Engineer: The target is a bacterial YbjN domain-containing protein: MVNREDVVNFLHRMDLEFEEVAEGMWTAYPDEQDGGAPLVINHAPPLLVFRLKVLDVPQDQQKCSDLYRALLRANATELVHAAYGLEEDDVILTESLELENLDFNEFQATVDSFQMALATHLDSLAGYRDC

The starting antibody Fv, numbered sequentially along each chain, is: VH: EVQLVESGGGLVQPGGSLRLSCAASGFTFSEDIMNWVRQAPGKGLEWVGQINNQSNDYTTHYAESVKGRFTISRDDSKNSLYLQMNSLKTEDTAVYYCARQSVFHLARFYWGQGTTVTVSS VL: DIVMTQTPLSLSVTPGQPASISCKSSQSVTLRNRITFLNWVLQKPGQSPQRLIYEATKRASGVPDRFSGSGSGTDFTLKISRVEAEDVGVYYCMQVRKPVTFGQGTKLEIK

Here is the predicted structure of the unmutated complex.
């Protein structure tokens, strides 16, 4: 069972800048360029939870409807790992891994998938900001 | 939308006890750090204490002014936060706010509507 | 504990004019030049505190763009480009990286 020390070791092996911001909660910065939101990682047995804010939900209801359709299509056809979701006023990208038998390759693949999803979708989603 | 509704405030004599409740909705309550903050009449905001989530063993921390007299607890199955206040003093008179600190949306701090506690003879 | 110091403690502003509030922390609340654990809240008369700025610079949902935050480390500023009547109230800076602490508050009034 992967414990908190194991997660710290995975982060070191990724050579990521990270910090523990609360017990069992880390922020990591896989992109050294400034302006990206932090990848938040939470050790919450039986799961390791990854979340990243992508953009604010727009206030215009029509833009919201178009955005949600685009996110659902991306979930269904474009993402290999992770999914877009809504949390409060945020569009997020999220993934949960079972801690049982979790290894570094699965951890790395998940982080890489977040990076790839943002690289693929960031420009197309930017049009929904601030209706 | 995040909603925090406090209840249980009222008038109590010095030395008495009171239990405040906070009903939460619109977020995954079990994941977050919950706080109590108070404001005496005409004064600024004062942090009272916090309680962590289950993954962190519900660890609590308190302001020195209330340590030993106040106890924070939570019931994740009811999405509820509690403040047990014992040995109340007149300086505990305040509006008490339930506050959510989002662990995934770092630096975000969400406020309830408040409930008034008056400690007087 | 991190001490938060606001200046000024009271501010009287003619409608349409700018306002600026300073907040200093006794320790850095910025994580490795990345995330700043500094919030601004507004408490309008008779209301609970409401979120205004988080992470020193980011406007909470529904906050007009005349509000802006700046700073990092230990020195922070809230600016209102054009004060309106609805902006009256008490402004608090607060840090949320360690046990939460608040500035003393800055009361904004209309001249």
């Amino acid at each position: 069972m992967v414990n908190r020390e194991d997660v710290v070791n995975f982060l070191h092996r990724m050579d990521l800048e990270f910090e523990e911001v609360a017990e069992g909660m880390w922020t990591a910065y896989p992109d050294e360029q400034d302006g990206g939101a932090p990848l938040v990682i939470n050790h919450a047995p039986p799961l390791l939870v990854f979340r990243l804010k992508v953009l604010d939900v727009p206030q215009d209801q029509q833009k919201c409807s178009d955005l949600y359709r685009a996110l659902l299509r991306a979930n269904a056809t474009e993402l290999v790992h992770a999914a877009y979701g809504l949390e409060e006023d945020d569009v997020i990208l999220t993934e949960s891994l079972e801690l049982e038998n979790l290894d570094f390759n699965e951890f790395q693949a998940t982080v890489d998938s977040f990076q790839m999803a943002l690289a693929t979708h960031l420009d197309s989603l930017a049009g929904y900001r601030d209706c | 939308e995040v909603q925090l509704v406090e209840s249980g405030g009222g008038l109590v004599q010095p030395g008495g006890s009171l239990r405040l409740s906070c009903a939460a909705s619109g977020f995954t309550f079990s994941e977050d750090i919950m706080n109590w903050v108070r404001q005496a009449p005409g004064k600024g905001l004062e942090w009272v204490g916090q309680i962590n989530n289950q993954s962190n063993d519900y660890t609590t921390h308190y302001a020195e002014s209330v340590k030993g007299r106040f106890t924070i607890s939570r019931d994740d199955s009811k999405n509820s936060l509690y403040l047990q206040m014992n040995s109340l003093k007149t300086e505990d008179t305040a509006v008490y706010y339930c506050a959510r600190q989002s662990v995934f949306h770092l630096a975000r701090f969400y406020w309830g509507q408040g409930t008034t506690v008056t400690v007087s003879s | 504990d991190i001490v938060m110091t606001q200046t000024p403690l009271s501010l009287s502003v003619t409608p349409g004019q700018p306002a600026s509030i300073s907040c200093k922390s006794s320790q850095s609340v910025t994580l490795r030049n990345r995330i700043t654990f500094l919030n601004w809240v507004l408490q309008k008369p008779g209301q609970s505190p409401q979120r205004l700025i988080y992470e020193a610079t980011k406007r909470a949902s529904g906050v007009p763009d005349r509000f802006s935050g700046s700073g990092s480390g230990t020195d922070f500023t809230l600016k209102i480009s054009r004060v309106e009547a609805e902006d009256v109230g008490v402004y608090y800076c607060m840090q949320v990286r360690k046990p939460v602490t608040f500035g003393q508050g800055t009361k904004l009034e209309i001249k």

Analyst: Every structure and outcome here is a prediction, and none comes from measurement.

Engineer: The first candidate combines VH S55T in CDR-H2 with VH F104I in CDR-H3. What happens?

Analyst: Predicted affinity decreases sharply, so the starting design remains the running best. There, VH Ser55 rests against target Ala44, and VH Phe104 covers target Val40, Asn42, Val49 and Arg51. The edited Fv cannot be placed reliably on the target. Isoleucine may be a poor substitute for the broad ring, but either edit could be responsible.

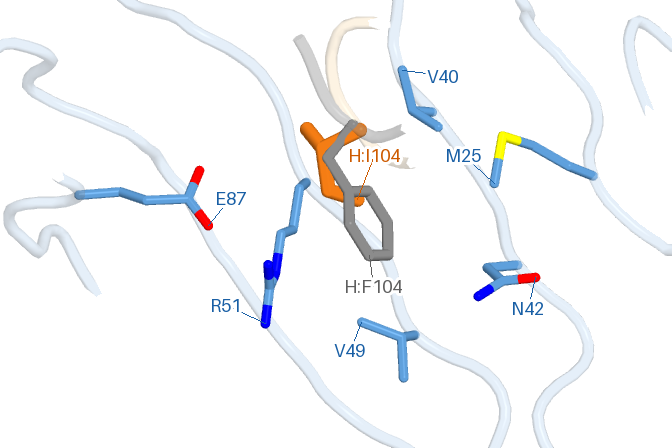
VH F104I is shown with the old side chain gray, the new one orange, and target residues, including Val40, Asn42, Val49 and Arg51, blue. Dashes in these pictures mark polar contacts in a single prediction; a bond that most other predictions lack is treated as absent in the text.

Engineer: What about VH G26D in CDR-H1, VL R32L in CDR-L1 and VL R97N in CDR-L3?

Analyst: That candidate is predicted to bind far worse and is dropped. Of the original residues, only VL Arg32 has a steady contact, a hydrogen bond to the backbone of target Phe18. A leucine side chain cannot make that bond, but without a trustworthy model of the new complex, the cause stays open.

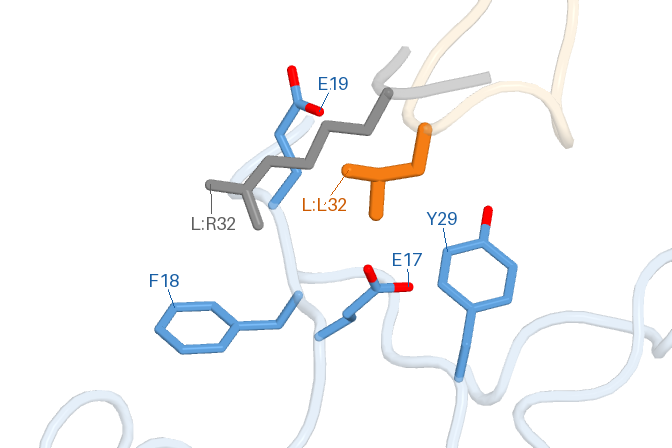
VL R32L is shown with target Glu17, Phe18, Glu19 and Tyr29.

Engineer: And VH F27I alone, in CDR-H1?

Analyst: Predicted affinity is essentially unchanged. Neither side chain engages the target consistently, and VH Phe27 stays.

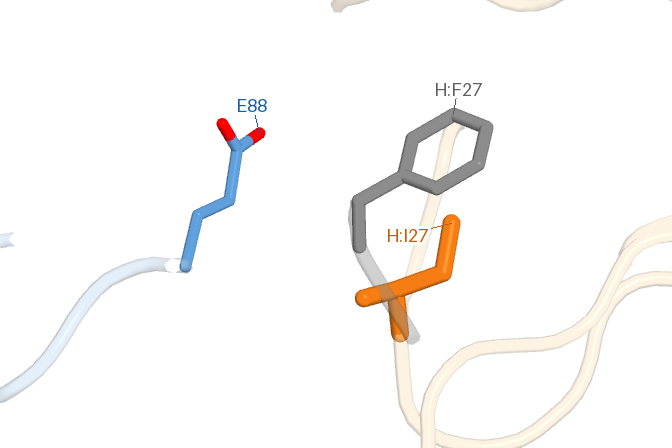
VH F27I is shown with target Glu88.

Engineer: How does VH H105Q, in CDR-H3, fare?

Analyst: It brings a large predicted gain and becomes the running best. VH His105 hydrogen-bonds to target Asp90. Glutamine keeps that bond, adds bonds to target Glu88 and the backbone of Glu87, and lies against Glu87. Its flexible arm and amide tip, which can both donate and accept hydrogen bonds, probably suit this acidic stretch better than a rigid ring.

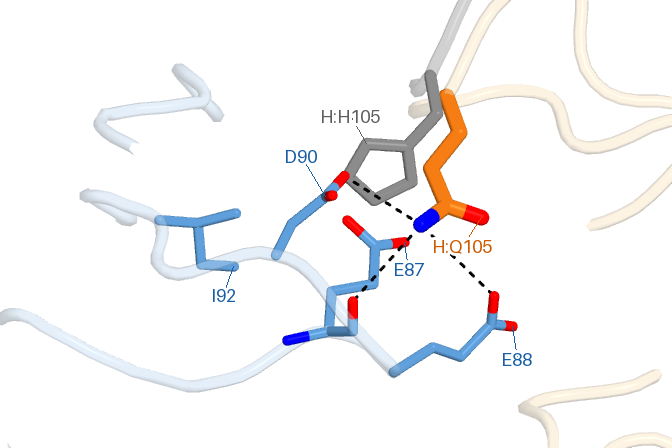
VH H105Q is shown with target Glu87, Glu88, Asp90 and Ile92.

Engineer: On that background, what do VL R32S and, in CDR-L3, VL P99L do?

Analyst: Predicted affinity increases, and both edits carry forward. Going into this candidate, VL Arg32 leans on target Glu19 and forms a salt bridge with it; the smaller serine offers a hydrogen bond instead. VL position 99 has no lasting contact either way. Elsewhere, VL Ser61 switches its hydrogen bond from target Asp89 to Gln59, and VH Tyr110 loses its bond to target Glu88. These contacts do not clearly explain the gain.

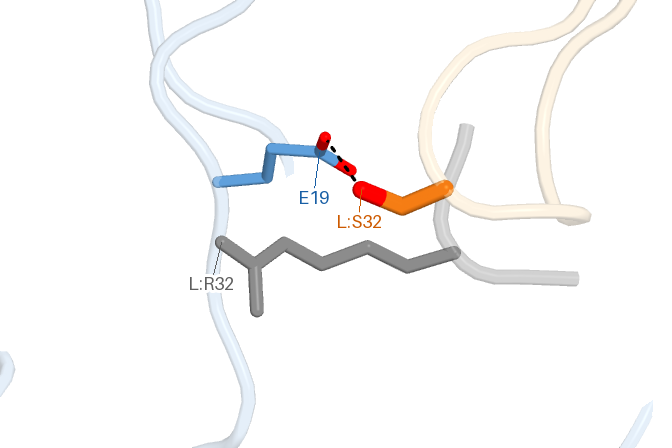
VL R32S is shown with target Glu19.

Engineer: What comes of VH F104L with VL L31D, in CDR-L1?

Analyst: A large predicted loss, so neither is kept. The edits remove the VH Phe104 ring and put a charge in place of VL Leu31, which sits against target Glu19 and Val21. Aspartate might be repelled by that glutamate, but no dependable binding arrangement emerges, and the two effects cannot be separated.

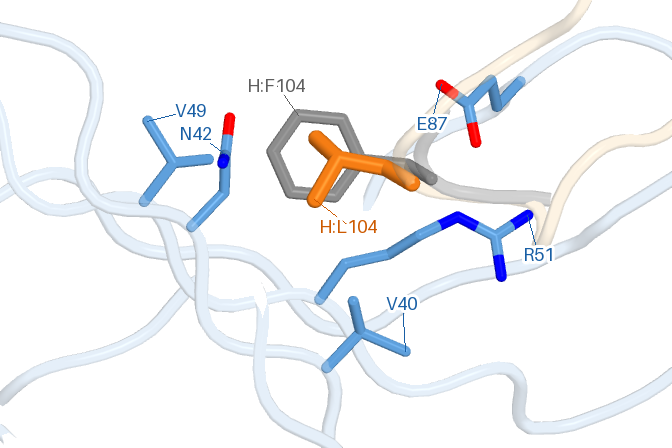
VH F104L is shown with target Val40, Asn42, Val49 and Arg51.

Engineer: What does VH Q105Y do?

Analyst: It is predicted to bind much worse, and glutamine stays. Tyrosine touches target Glu87 and Asp90 but lacks glutamine's hydrogen bonds to Glu88 and Asp90. VH Leu106 also comes away from target Thr27 and Val40, although VH Tyr110 regains its bond to target Glu88. The bulky ring seems to sacrifice polar contacts and disturb its neighbour.

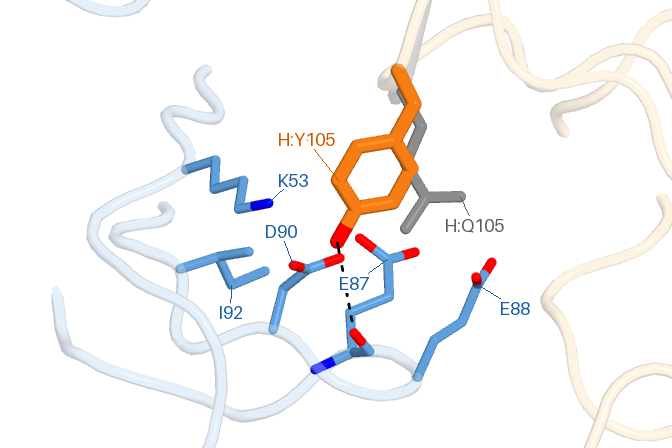
VH Q105Y is shown with target Lys53, Glu87, Glu88 and Asp90.

Engineer: How about VH Q101M, V103L and A107F together, all in CDR-H3?

Analyst: This candidate is predicted to bind better and takes over as the running best. VH Val103 reaches only target Met25, whereas the longer leucine also reaches Asn42. VH Phe107 grazes target Val21, Ala22 and Met25, where alanine has no steady contact, and VH position 101 has none before or after. VH Asn56 gains a hydrogen bond to the backbone of target Glu23, while VH Leu106 leaves target Thr27. Fuller coverage of a largely nonpolar patch may help, though no single edit can take the credit.

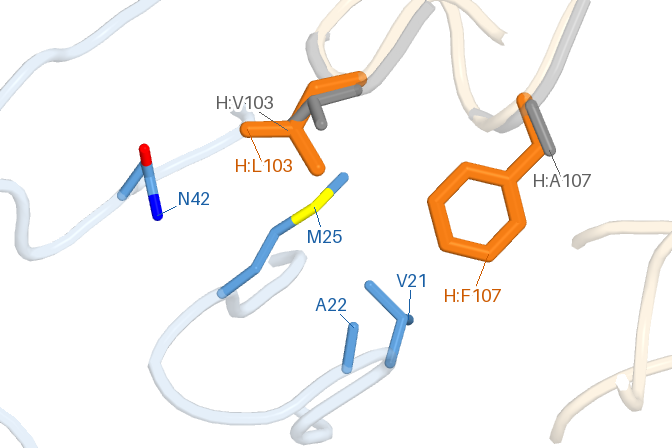
VH V103L and A107F are shown with target Val21, Ala22, Met25 and Asn42.

Engineer: The next candidate has VH F104I and R108K, both in CDR-H3, plus VL S32V. How does it compare?

Analyst: Predicted affinity decreases steeply, and the running best holds. VH Ile104 keeps target Val40 and Arg51 but gives up Asn42 and Val49. The salt bridge from VH Glu31 to target Arg51 also goes, as does the contact of VH Ser55 with target Ala44. VH Lys108 preserves arginine's salt bridge to target Asp90, and VL Val32, lacking serine's hydroxyl, bonds to target Glu19 through its own backbone. The missing ring is a plausible contributor, but it is not isolated.

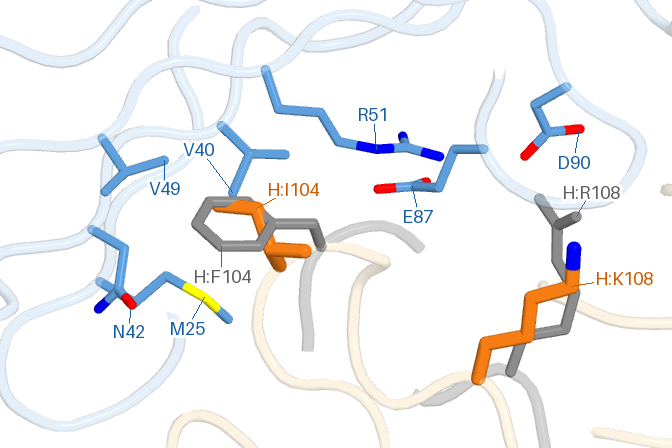
VH F104I and R108K are shown with target Val40, Asn42, Val49, Arg51 and Asp90.

Engineer: And VH R108H by itself?

Analyst: It is predicted to bind worse, so arginine remains. VH Arg108 pairs with target Asp90 despite lying near the positive target Lys53. Histidine, shorter and mostly neutral, makes no stable contact. VH Leu103 also loses target Asn42, and VH Gln105 its bond to the target Glu87 backbone. The salt bridge appears to be worth more than the nearby repulsion costs.

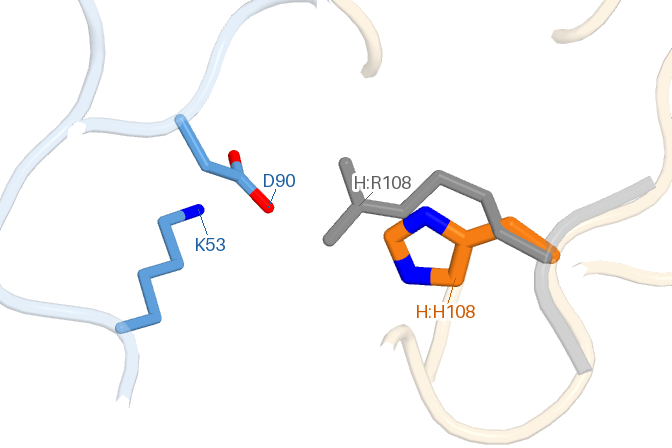
VH R108H is shown with target Lys53 and Asp90.

Engineer: What is the effect of VL L31M?

Analyst: There is no clear predicted gain or loss, and leucine is retained. Methionine meets target Glu19 and Val21 just as leucine does, suggesting that either nonpolar side chain serves.

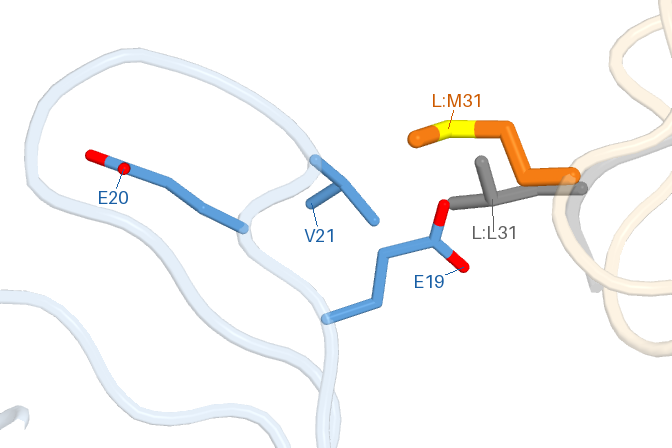
VL L31M is shown with target Glu19, Glu20 and Val21.

Engineer: What about VH I33V in CDR-H1 with VH D57N in CDR-H2?

Analyst: Predicted affinity stays about level, and neither edit is adopted. Neither position holds a target contact before or after. VH Leu103 slips off target Asn42 with no evident net cost.

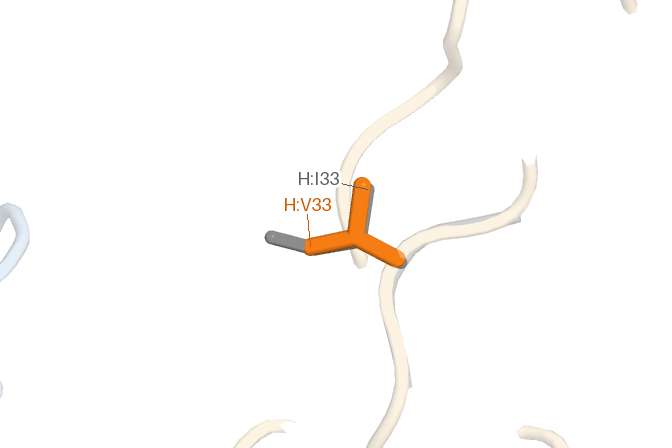
VH I33V is shown, with no target residue near enough to draw.

Engineer: How does VH F104I do alongside VL R34L, in CDR-L1?

Analyst: The pair gives a predicted loss and is set aside. VL Leu34 keeps arginine's contact with target Tyr29 but cannot form its salt bridge to target Glu17. VH Ile104 again misses target Asn42 and Val49, while VH Glu31 and Ser55 again lose target Arg51 and Ala44, respectively. That repetition suggests the ring supports neighbouring contacts, although both edits may contribute.

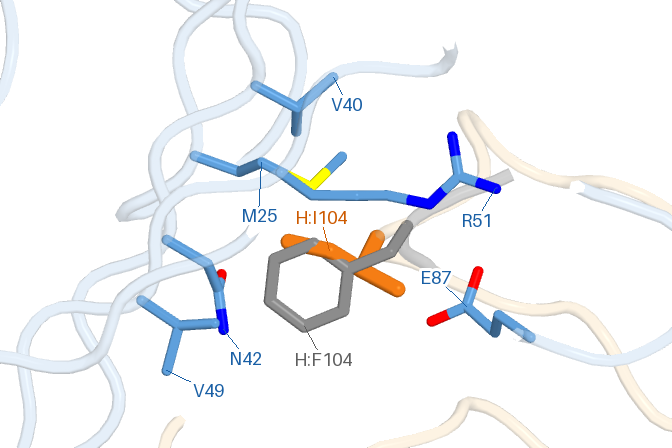
VH F104I is shown with target Met25, Val40, Asn42, Val49 and Arg51.

Engineer: What happens with VH L103D and R108N?

Analyst: Predicted affinity decreases greatly, leaving the running best in place. VH Asp103 still touches target Met25 but no longer Asn42, and VH Asn108 loses the salt bridge to target Asp90. VH Gln105 also lets go of target Glu87, and VH Asn56 of target Glu23. Placing a charge beside methionine and removing one that pairs with aspartate could both be costly.

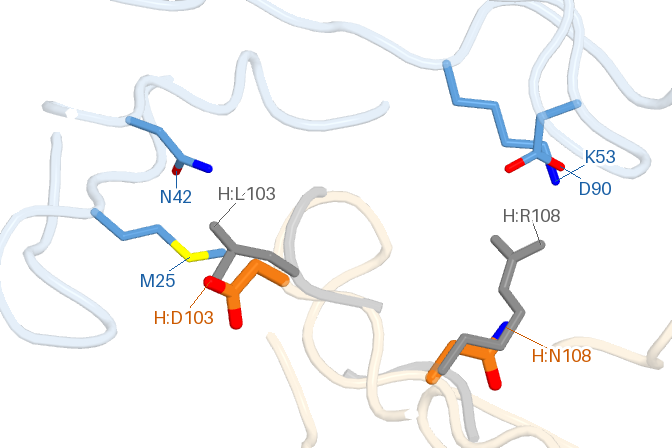
VH L103D and R108N are shown with target Met25, Asn42, Lys53 and Asp90.

Engineer: And VH Q105Y, now that its loop carries VH Met101, Leu103 and Phe107?

Analyst: The predicted loss is again large, and the edit is discarded. Tyrosine lies against target Glu87, Glu88 and Asp90 with none of glutamine's hydrogen bonds. VH Tyr110 recovers its bond to target Glu88, but VH Asn56, Leu103 and Leu106 lose contacts. In both backgrounds, touching this acidic stretch seems no substitute for bonding to it.

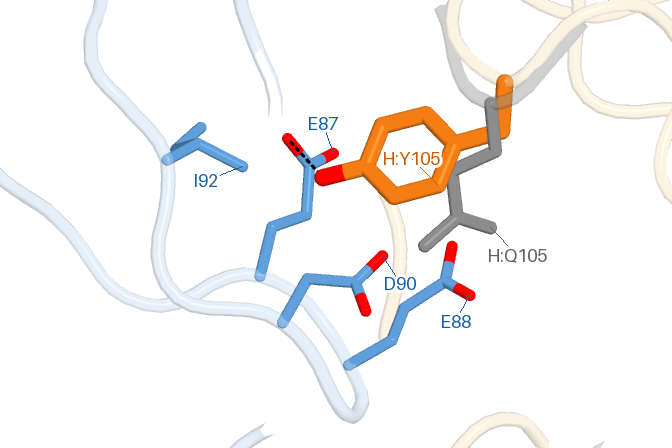
VH Q105Y is shown with target Glu87, Glu88, Asp90 and Ile92.

Engineer: Which design is best overall?

Analyst: The one carrying VH Q101M, V103L, H105Q and A107F with VL R32S and P99L. It is predicted to bind far better than the start, with a confidently modelled interface: VH: EVQLVESGGGLVQPGGSLRLSCAASGFTFSEDIMNWVRQAPGKGLEWVGQINNQSNDYTTHYAESVKGRFTISRDDSKNSLYLQMNSLKTEDTAVYYCARMSLFQLFRFYWGQGTTVTVSS VL: DIVMTQTPLSLSVTPGQPASISCKSSQSVTLSNRITFLNWVLQKPGQSPQRLIYEATKRASGVPDRFSGSGSGTDFTLKISRVEAEDVGVYYCMQVRKLVTFGQGTKLEIK

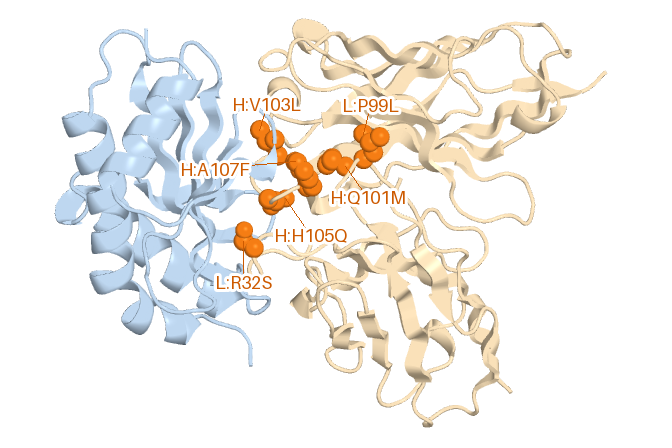
The final complex is shown with the target pale blue, the binder pale orange, and side chains that differ from the start as orange spheres.

Engineer: So what does this target want from a binder?

Analyst: The predictions favor a CDR-H3 that serves two kinds of surface. Facing target Glu87, Glu88 and Asp90, they favor glutamine's hydrogen-bonding amide at VH 105 and a long, positive side chain at VH 108, both supported by single edits. Facing the target strands around Met25, Val40 and Val49, they favor an aromatic ring at VH 104 and nonpolar bulk at VH 103 and perhaps 107, though that evidence comes from combined edits.

Around this core, the favored design has a nonpolar residue at VL 31 and a small polar one at VL 32. It keeps salt bridges from VH Glu31 to target Arg51, VH Arg100 to target Glu88, and VL Arg34 to target Glu17.

The predictions argue against tyrosine at VH 105 and histidine at VH 108. Less certainly, they disfavor isoleucine or leucine at VH 104 and aspartate at VH 103 or VL 31.